Interviewer: The target is a carboxypeptidase-like regulatory domain-containing protein from Paraflavitalea: MIRKHALLLLMTVGILQLSWKAVTREERNSTTQQRRSQRTITGTILAAGESTPIEGVSVAVKGTKTVSGTQADGIYYIPVTEKDSILVFSHCDFDTLEVKLTAASEYNISLSRKKNQ

The starting nanobody, numbered sequentially along its chain, is: QVQLQESGGGSVQAGGSLRLSCVASGSTSSIYLTDWYRQAPGKQRELVAGIFSTGTTNYGDFVKGRFTISRDNAKNTVYLQMDSLKPEDTAVYYCAARARLGPGRTEEYWGHGTQVTVSS

Backbone model:
């Protein structure tokens, strides 16, 4: 505990001077870079052949931990960056769909129900 | 508020074609989805086709490529081209539109329907 706090204090004195510049630059660059490179994708998810909204669809950026979902109206919002290329739409009752992102900001999806025996 | 007016229904022989039109008026910029449904006597209403304002389409399983939905944004009109019509396609066809009025606020509007009758 005390050694951990003393390390933080010594690191924060040096880090406050370097990390004032680095933290300020990194926070400013990270925030600015996320805002500049980040855009929100939206759309509506319906059951194929029925036009009914699907609640609780998981919307994920492939290869990342970014996940969103649909509410009762079937509408979702998910932030993506320029390096993100694929959204994954999944639900326990519907087949999983992968969609390649383009420059568009709206992607409307129809999911097929899983076939039951 | 959105008002929908269907037209183009009528009688046709099996194998023939009809084109239905759905003209929207009012607050049409809020419409994000327009659907065609049909209902035959004694049957449940079923989706025929739908089109998002972005152009993505969704068809009922029975369509099997015989019908095509399209839209003309300049005319606020959605079309249903129905080809290779069968007696089983006899129904009242309804236009329905879904609109986003604000965050978490959606509304659904319906036309009065147009009769399609397909004779053997």
């Amino acid at each position: 505990m005390i050694r951990k706090h003393a390390l933080l204090l010594l690191m924060t004195v040096g880090i406050l001077q370097l990390s004032w510049k680095a933290v300020t630059r990194e926070e400013r660059n990270s925030t600015t870079q996320q805002r500049r490179s980040q855009r929100t994708i939206t759309g509506t998810i319906l059951a194929a052949g029925e036009s009914t909204p699907i609640e609780g669809v998981s919307v994920a950026v492939k290869g990342t931990k970014t996940v969103s979902g649909t509410q009762a109206d079937g509408i979702y919002y998910i932030p993506v960056t320029e390096k993100d290329s694929i959204l994954v739409f999944s639900h326990c009752d519907f087949d999983t769909l992968e969609v390649k992102l383009t420059a568009a900001s709206e992607y409307n999806i129809s999911l097929s129900r899983k076939k039951n025996q | 508020q959105v008002q929908l007016q269907e037209s183009g229904g009528g009688s046709v022989q099996a194998g023939g074609s009809l084109r239905l039109s759905c003209v929207a008026s009012g607050s049409t910029s809020s419409i994000y989805l327009t659907d065609w449904y049909r209902q035959a006597p004694g049957k449940q209403r079923e989706l025929v086709a739908g089109i998002f304002s972005t152009g993505t389409t969704n068809y009922g399983d029975f369509v099997k490529g015989r019908f095509t939905i399209s839209r003309d944004n300049a005319k606020n009109t959605v079309y249903l081209q129905m080809d290779s019509l069968k007696p089983e396609d006899t129904a009242v066809y309804y236009c329905a539109a879904r609109a986003r009025l604000g965050p978490g606020r959606t509304e659904e509007y319906w036309g009065h329907g147009t009769q399609v009758t397909v004779s053997s």

Designer: All structures and binding effects here are computed predictions, not measurements.

Interviewer: The first candidate makes L33M and T54H in the binder. L33 grazes target L46 and S51, while T54 rests against target E106 and hydrogen-bonds to N108. What happens?

Designer: It is a large predicted loss, so the starting design remains our reference for comparison. No reliable pose emerges, and neither substitution can be blamed alone.

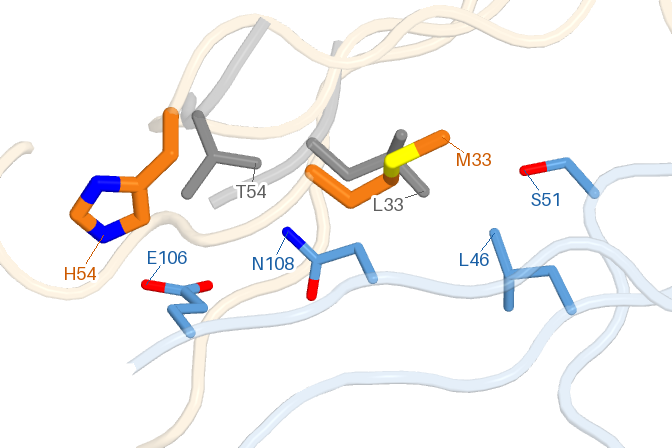
T54H and L33M near target L46, S51, E106 and N108, with old side chains gray, new ones orange and target residues blue. Each close-up shows one of several predicted models, with close polar atoms joined by dashes; the text follows the consensus of the predictions, so the two can differ.

Interviewer: What about F52L, T54S and R100M? F52, in CDR2, lies against target T44, L46 and N108. R100, in CDR3, hydrogen-bonds to target T44 and touches I75.

Designer: Together they are computed to be strongly unfavorable, with no convincing complex. Leucine may cover those strand residues less well than a flat ring, though the other substitutions could matter too.

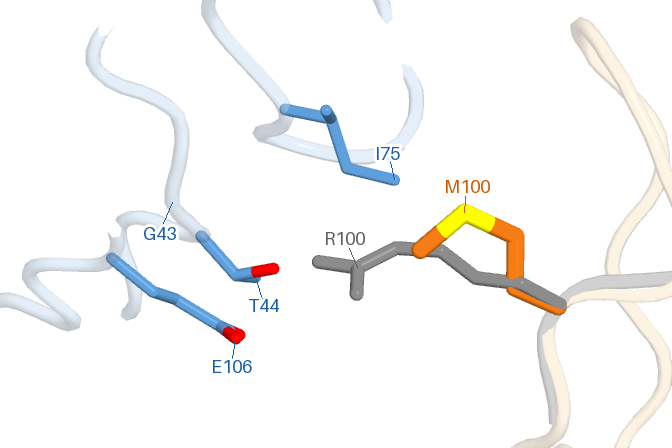
R100M overlaid on the reference pose, near target T44, I75 and E106.

Interviewer: And T54S with T56Q and R105K? T54 meets target E106 and N108, T56 only brushes N108, and binder R105 has no lasting contact.

Designer: This is a predicted gain and becomes the reference. Q56 lies along target N108, hydrogen-bonding to its backbone and side chain, while S54 keeps only faint contacts. Binder Y32 moves from target T44 to I75, and binder L47 and N58 lose contacts with target G49. Glutamine's longer reach and amide group plausibly outweigh those losses, but its effect isn't isolated.

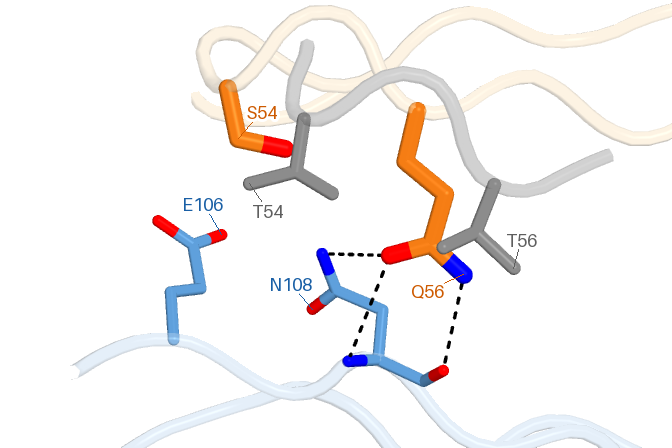
T54S and T56Q beside target E106 and N108.

Interviewer: Next come F52D and T106Y. Here F52 sits against target T44 and N108, and T106, in CDR3, against target D73.

Designer: The pair is predicted to be severely damaging, leaving no dependable pose. Replacing a ring with a short carboxylate probably sacrifices nonpolar contact, and tyrosine's bulk may add to the cost.

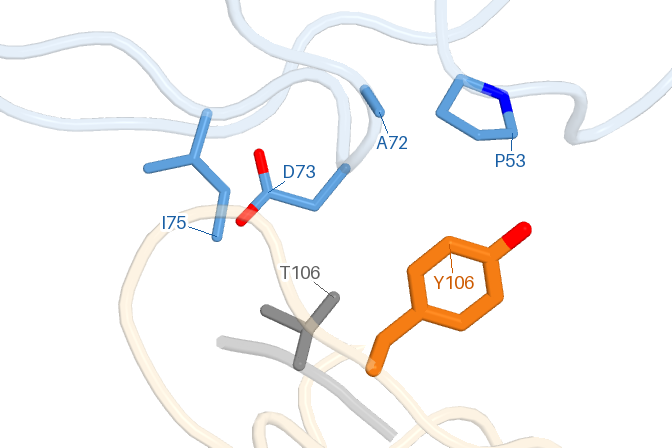
T106Y near target P53, A72, D73 and I75.

Interviewer: How do Y32F and T106V fare? Y32, in CDR1, leans on target I75, and T106 on target D73.

Designer: They are predicted to be tolerated, with no clear change, so the reference stays. The pose shifts: F32 meets target T44 and N108, and V106 skims target T44 and I75. Binder Q56 loses its hydrogen bonds, while binder L47 and N58 regain target G49, perhaps an even trade.

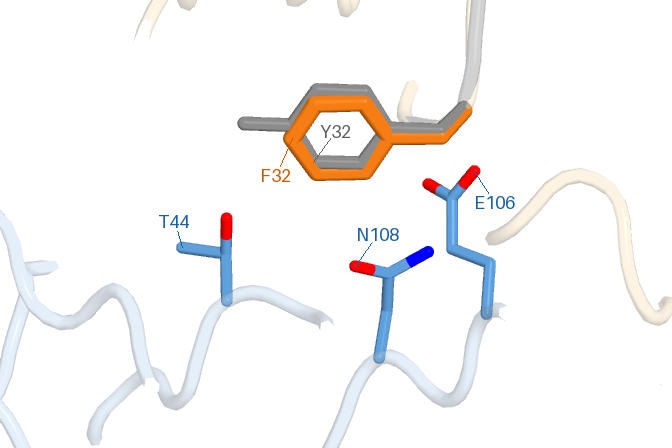
Y32F near target T44, E106 and N108, with the old binder overlaid on the new pose.

Interviewer: Then G104N with T106Q? Both old residues face target D73, the glycine only just reaching it.

Designer: A large predicted loss follows. N104 brushes target Q71, D73 and Y77, and Q106 hydrogen-bonds to the D73 backbone. Among other rearrangements, binder F52 leaves target T44 and binder Q56 loses its bond to the target N108 side chain. Accommodating the larger residues may disturb CDR2.

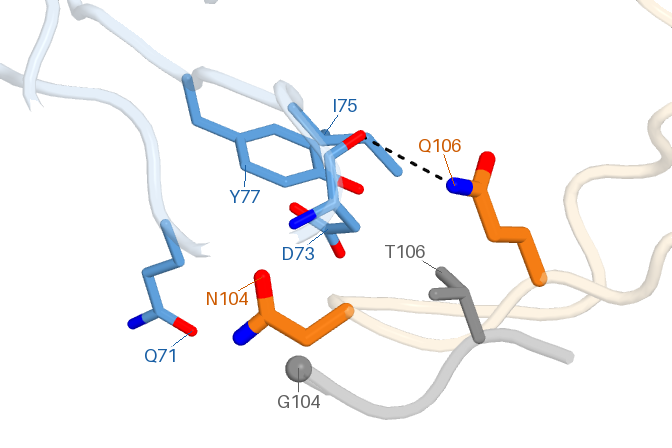
T106Q and G104N near target Q71, D73, I75 and Y77.

Interviewer: Suppose L33M accompanies T106S, where L33 lightly touches target L46 and S51 and T106 contacts target D73.

Designer: That is computed to be unfavorable. Yet M33 settles against target L46, S106 adds a hydrogen bond to target D73, and binder R100 gains target I75. The contacts don't explain the result.

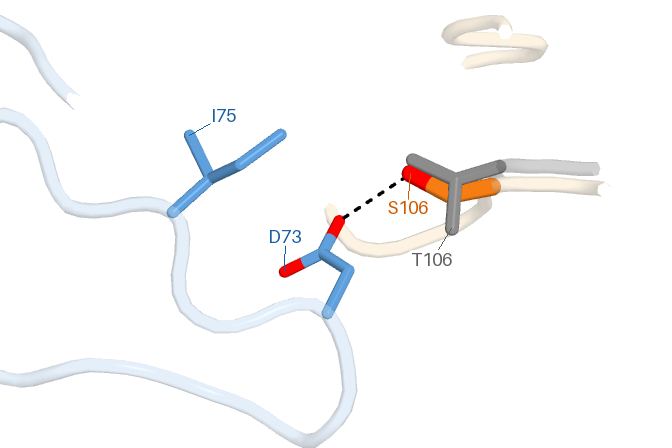
T106S beside target D73 and I75.

Interviewer: What of S53R and Y59W in CDR2? S53 has no persistent target contact, and Y59 grazes target G49.

Designer: They are predicted to be advantageous, and both enter the reference. R53 still has no steady partner, and W59 remains at the fringe of target G49. Binder N58 gains a hydrogen bond to target S110, so the benefit may be indirect.

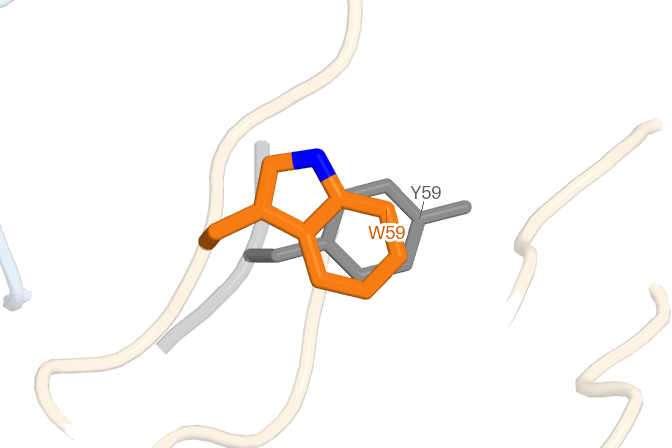
Y59W, with no target residue near enough to draw.

Interviewer: Now take Y32W, F52I and T106D. Y32 contacts target I75, F52 spans target T44, L46 and N108, and T106 meets target D73.

Designer: The predicted loss is large, and the binder cannot be placed reliably. Losing the ring at 52, enlarging residue 32 or putting an acid beside target D73 could each contribute.

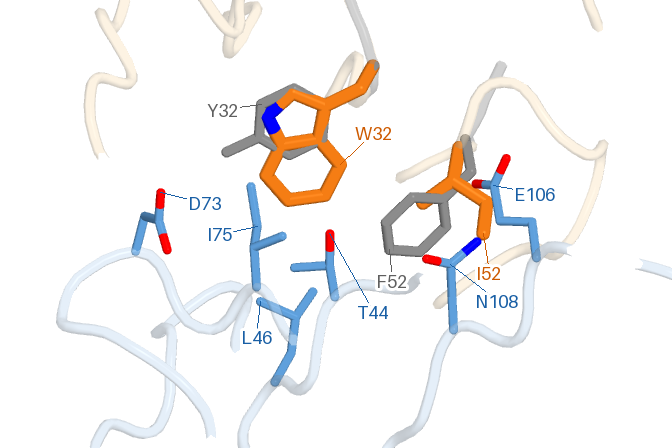
Y32W and F52I overlaid on the reference pose, near target T44, L46, I75 and N108.

Interviewer: And Y32N with D35S? Y32 rests on target I75, while D35 hydrogen-bonds to target S51.

Designer: This candidate is computed to be highly unfavorable. N32 hydrogen-bonds to target T44, and binder R100 to target T42. However, S35 hardly reaches target S51, and binder R98 loses its packing and side-chain hydrogen bond there. The aspartate may organize a polar network around that serine, although the aromatic ring at 32 is gone too.

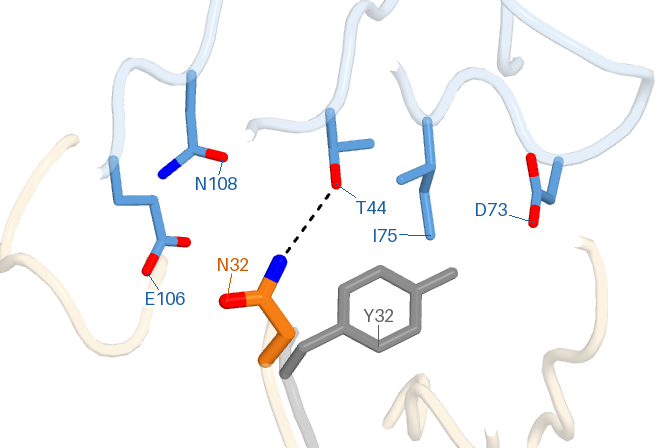
Y32N near target T44, I75 and N108.

Interviewer: What do R100L and G104H do? R100 lies against target I75, and G104 skims target D73.

Designer: They are computed to be favorable and join the reference. H104 hydrogen-bonds to target Q71 and D73 and nestles against both, plus I75 and Y77. L100 only brushes the latter two. A ring that can both pack and hydrogen-bond seems suited to this mixed polar and nonpolar patch, though the substitutions aren't separated.

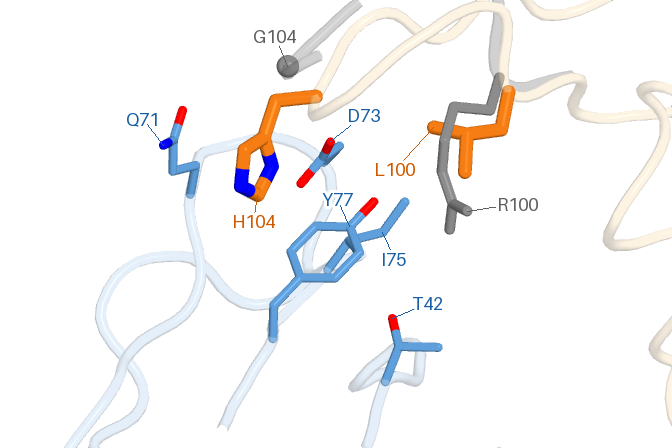
G104H and R100L near target Q71, D73, I75 and Y77.

Interviewer: Consider Y32H and F52V, which replace the ring on target I75 and the ring across target T44, L46 and N108.

Designer: They bring a steep predicted loss, without a trustworthy pose. Valine may be too small to span that surface, but histidine's share is unknown.

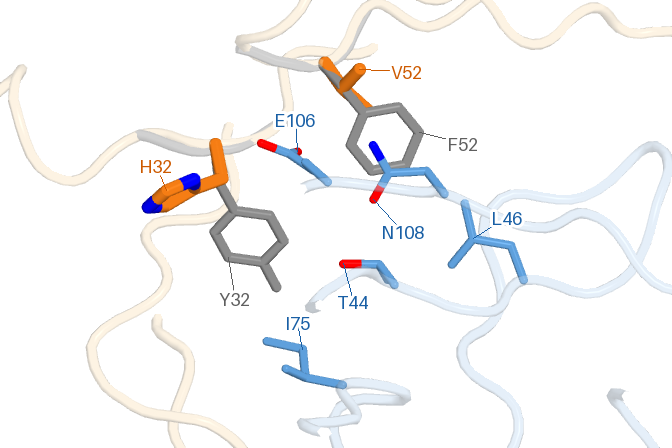
F52V and Y32H overlaid on the reference pose, near target T44, L46, I75 and N108.

Interviewer: How about L33F and F52R? L33 is in faint contact with target S51 and with L46, part of the patch under F52.

Designer: These are predicted to be very damaging, and no credible complex results. Flexible, charged arginine is probably a poor stand-in for phenylalanine, and a ring at 33 doesn't rescue the candidate.

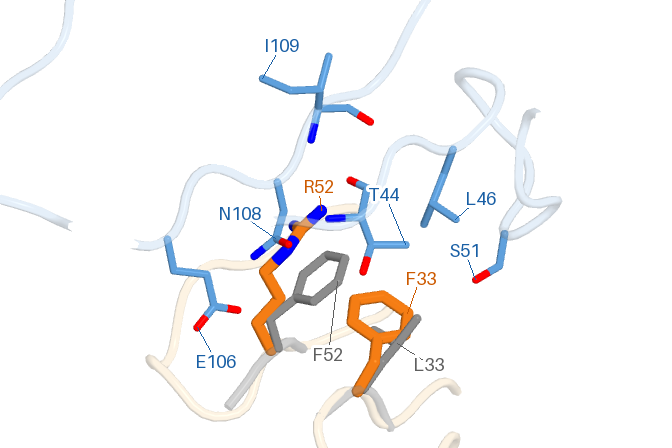
F52R and L33F overlaid on the reference pose, near target T44, L46, S51 and N108.

Interviewer: And F52D with H104Y? F52 covers that same patch, while H104 hydrogen-bonds to target Q71 and D73.

Designer: Again there is a large predicted loss and an uncertain pose. Tyrosine may not reproduce histidine's bonding geometry, but every candidate lacking F52 fares this way, making its removal the likelier cause.

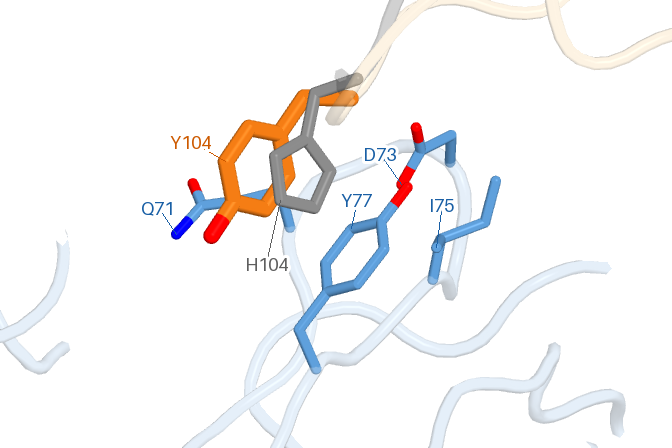
H104Y near target Q71, D73, I75 and Y77.

Interviewer: What follows from N58T and W59Y? N58 hydrogen-bonds to target S110 and the E50 backbone, and W59 grazes target G49.

Designer: The computed effect is roughly neutral, so the reference holds. T58 only brushes target S110, and Y59 stays in light contact with target G49. This suggests that neither the asparagine's bonds nor the tryptophan is essential.

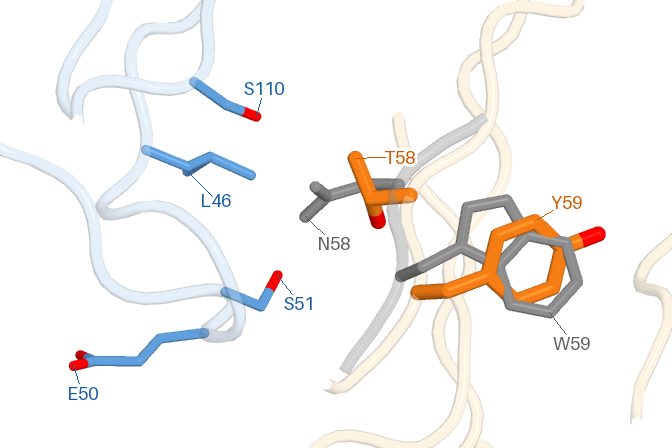
N58T and W59Y near target L46, E50, S51 and S110.

Interviewer: What about D35P and L100I? D35 bonds to target S51, and L100 skims target I75 and Y77.

Designer: The combination is computed to be strongly unfavorable. I100 keeps the same faint contacts, but P35 has no steady partner, and binder N58 loses its bond to target S110. New hydrogen bonds from binder Y37 and S54 to target S51 and N108, respectively, don't compensate. Losing the aspartate is again the main suspect, and proline may also strain the backbone.

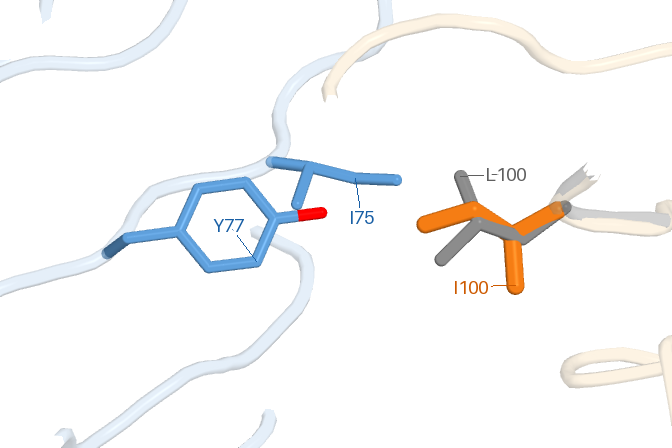
L100I beside target I75 and Y77.

Interviewer: Which design comes out best overall?

Designer: The one carrying S53R, T54S, T56Q, Y59W, R100L, G104H and R105K, a large predicted gain over the start with a confidently modelled interface: QVQLQESGGGSVQAGGSLRLSCVASGSTSSIYLTDWYRQAPGKQRELVAGIFRSGQTNWGDFVKGRFTISRDNAKNTVYLQMDSLKPEDTAVYYCAARALLGPHKTEEYWGHGTQVTVSS

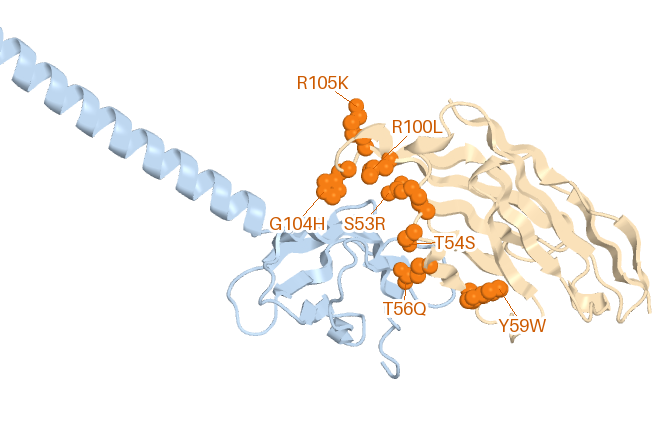
The final complex, with the target pale blue, the binder pale orange and side chains that differ from the start as orange spheres.

Interviewer: So what does this target want from a binder?

Designer: The predictions favor phenylalanine at binder 52, across target T44, L46 and N108, and aspartate at 35 working with arginine at 98 to hold target S51. They also favor a long amide at 56 for target N108, and histidine at 104 for target Q71, D73, I75 and Y77. Supporting contacts come from binder Y32 on target I75, framework L47 on target E50 and S51, and binder T106 on target D73. Binder positions 58 and 59 look more permissive.

The predictions discourage aliphatic or charged replacements for F52, and serine or proline for D35, although these always come with other substitutions. An extra hydrogen bond is not enough reason to keep a change, since several candidates gain one and still lose predicted binding.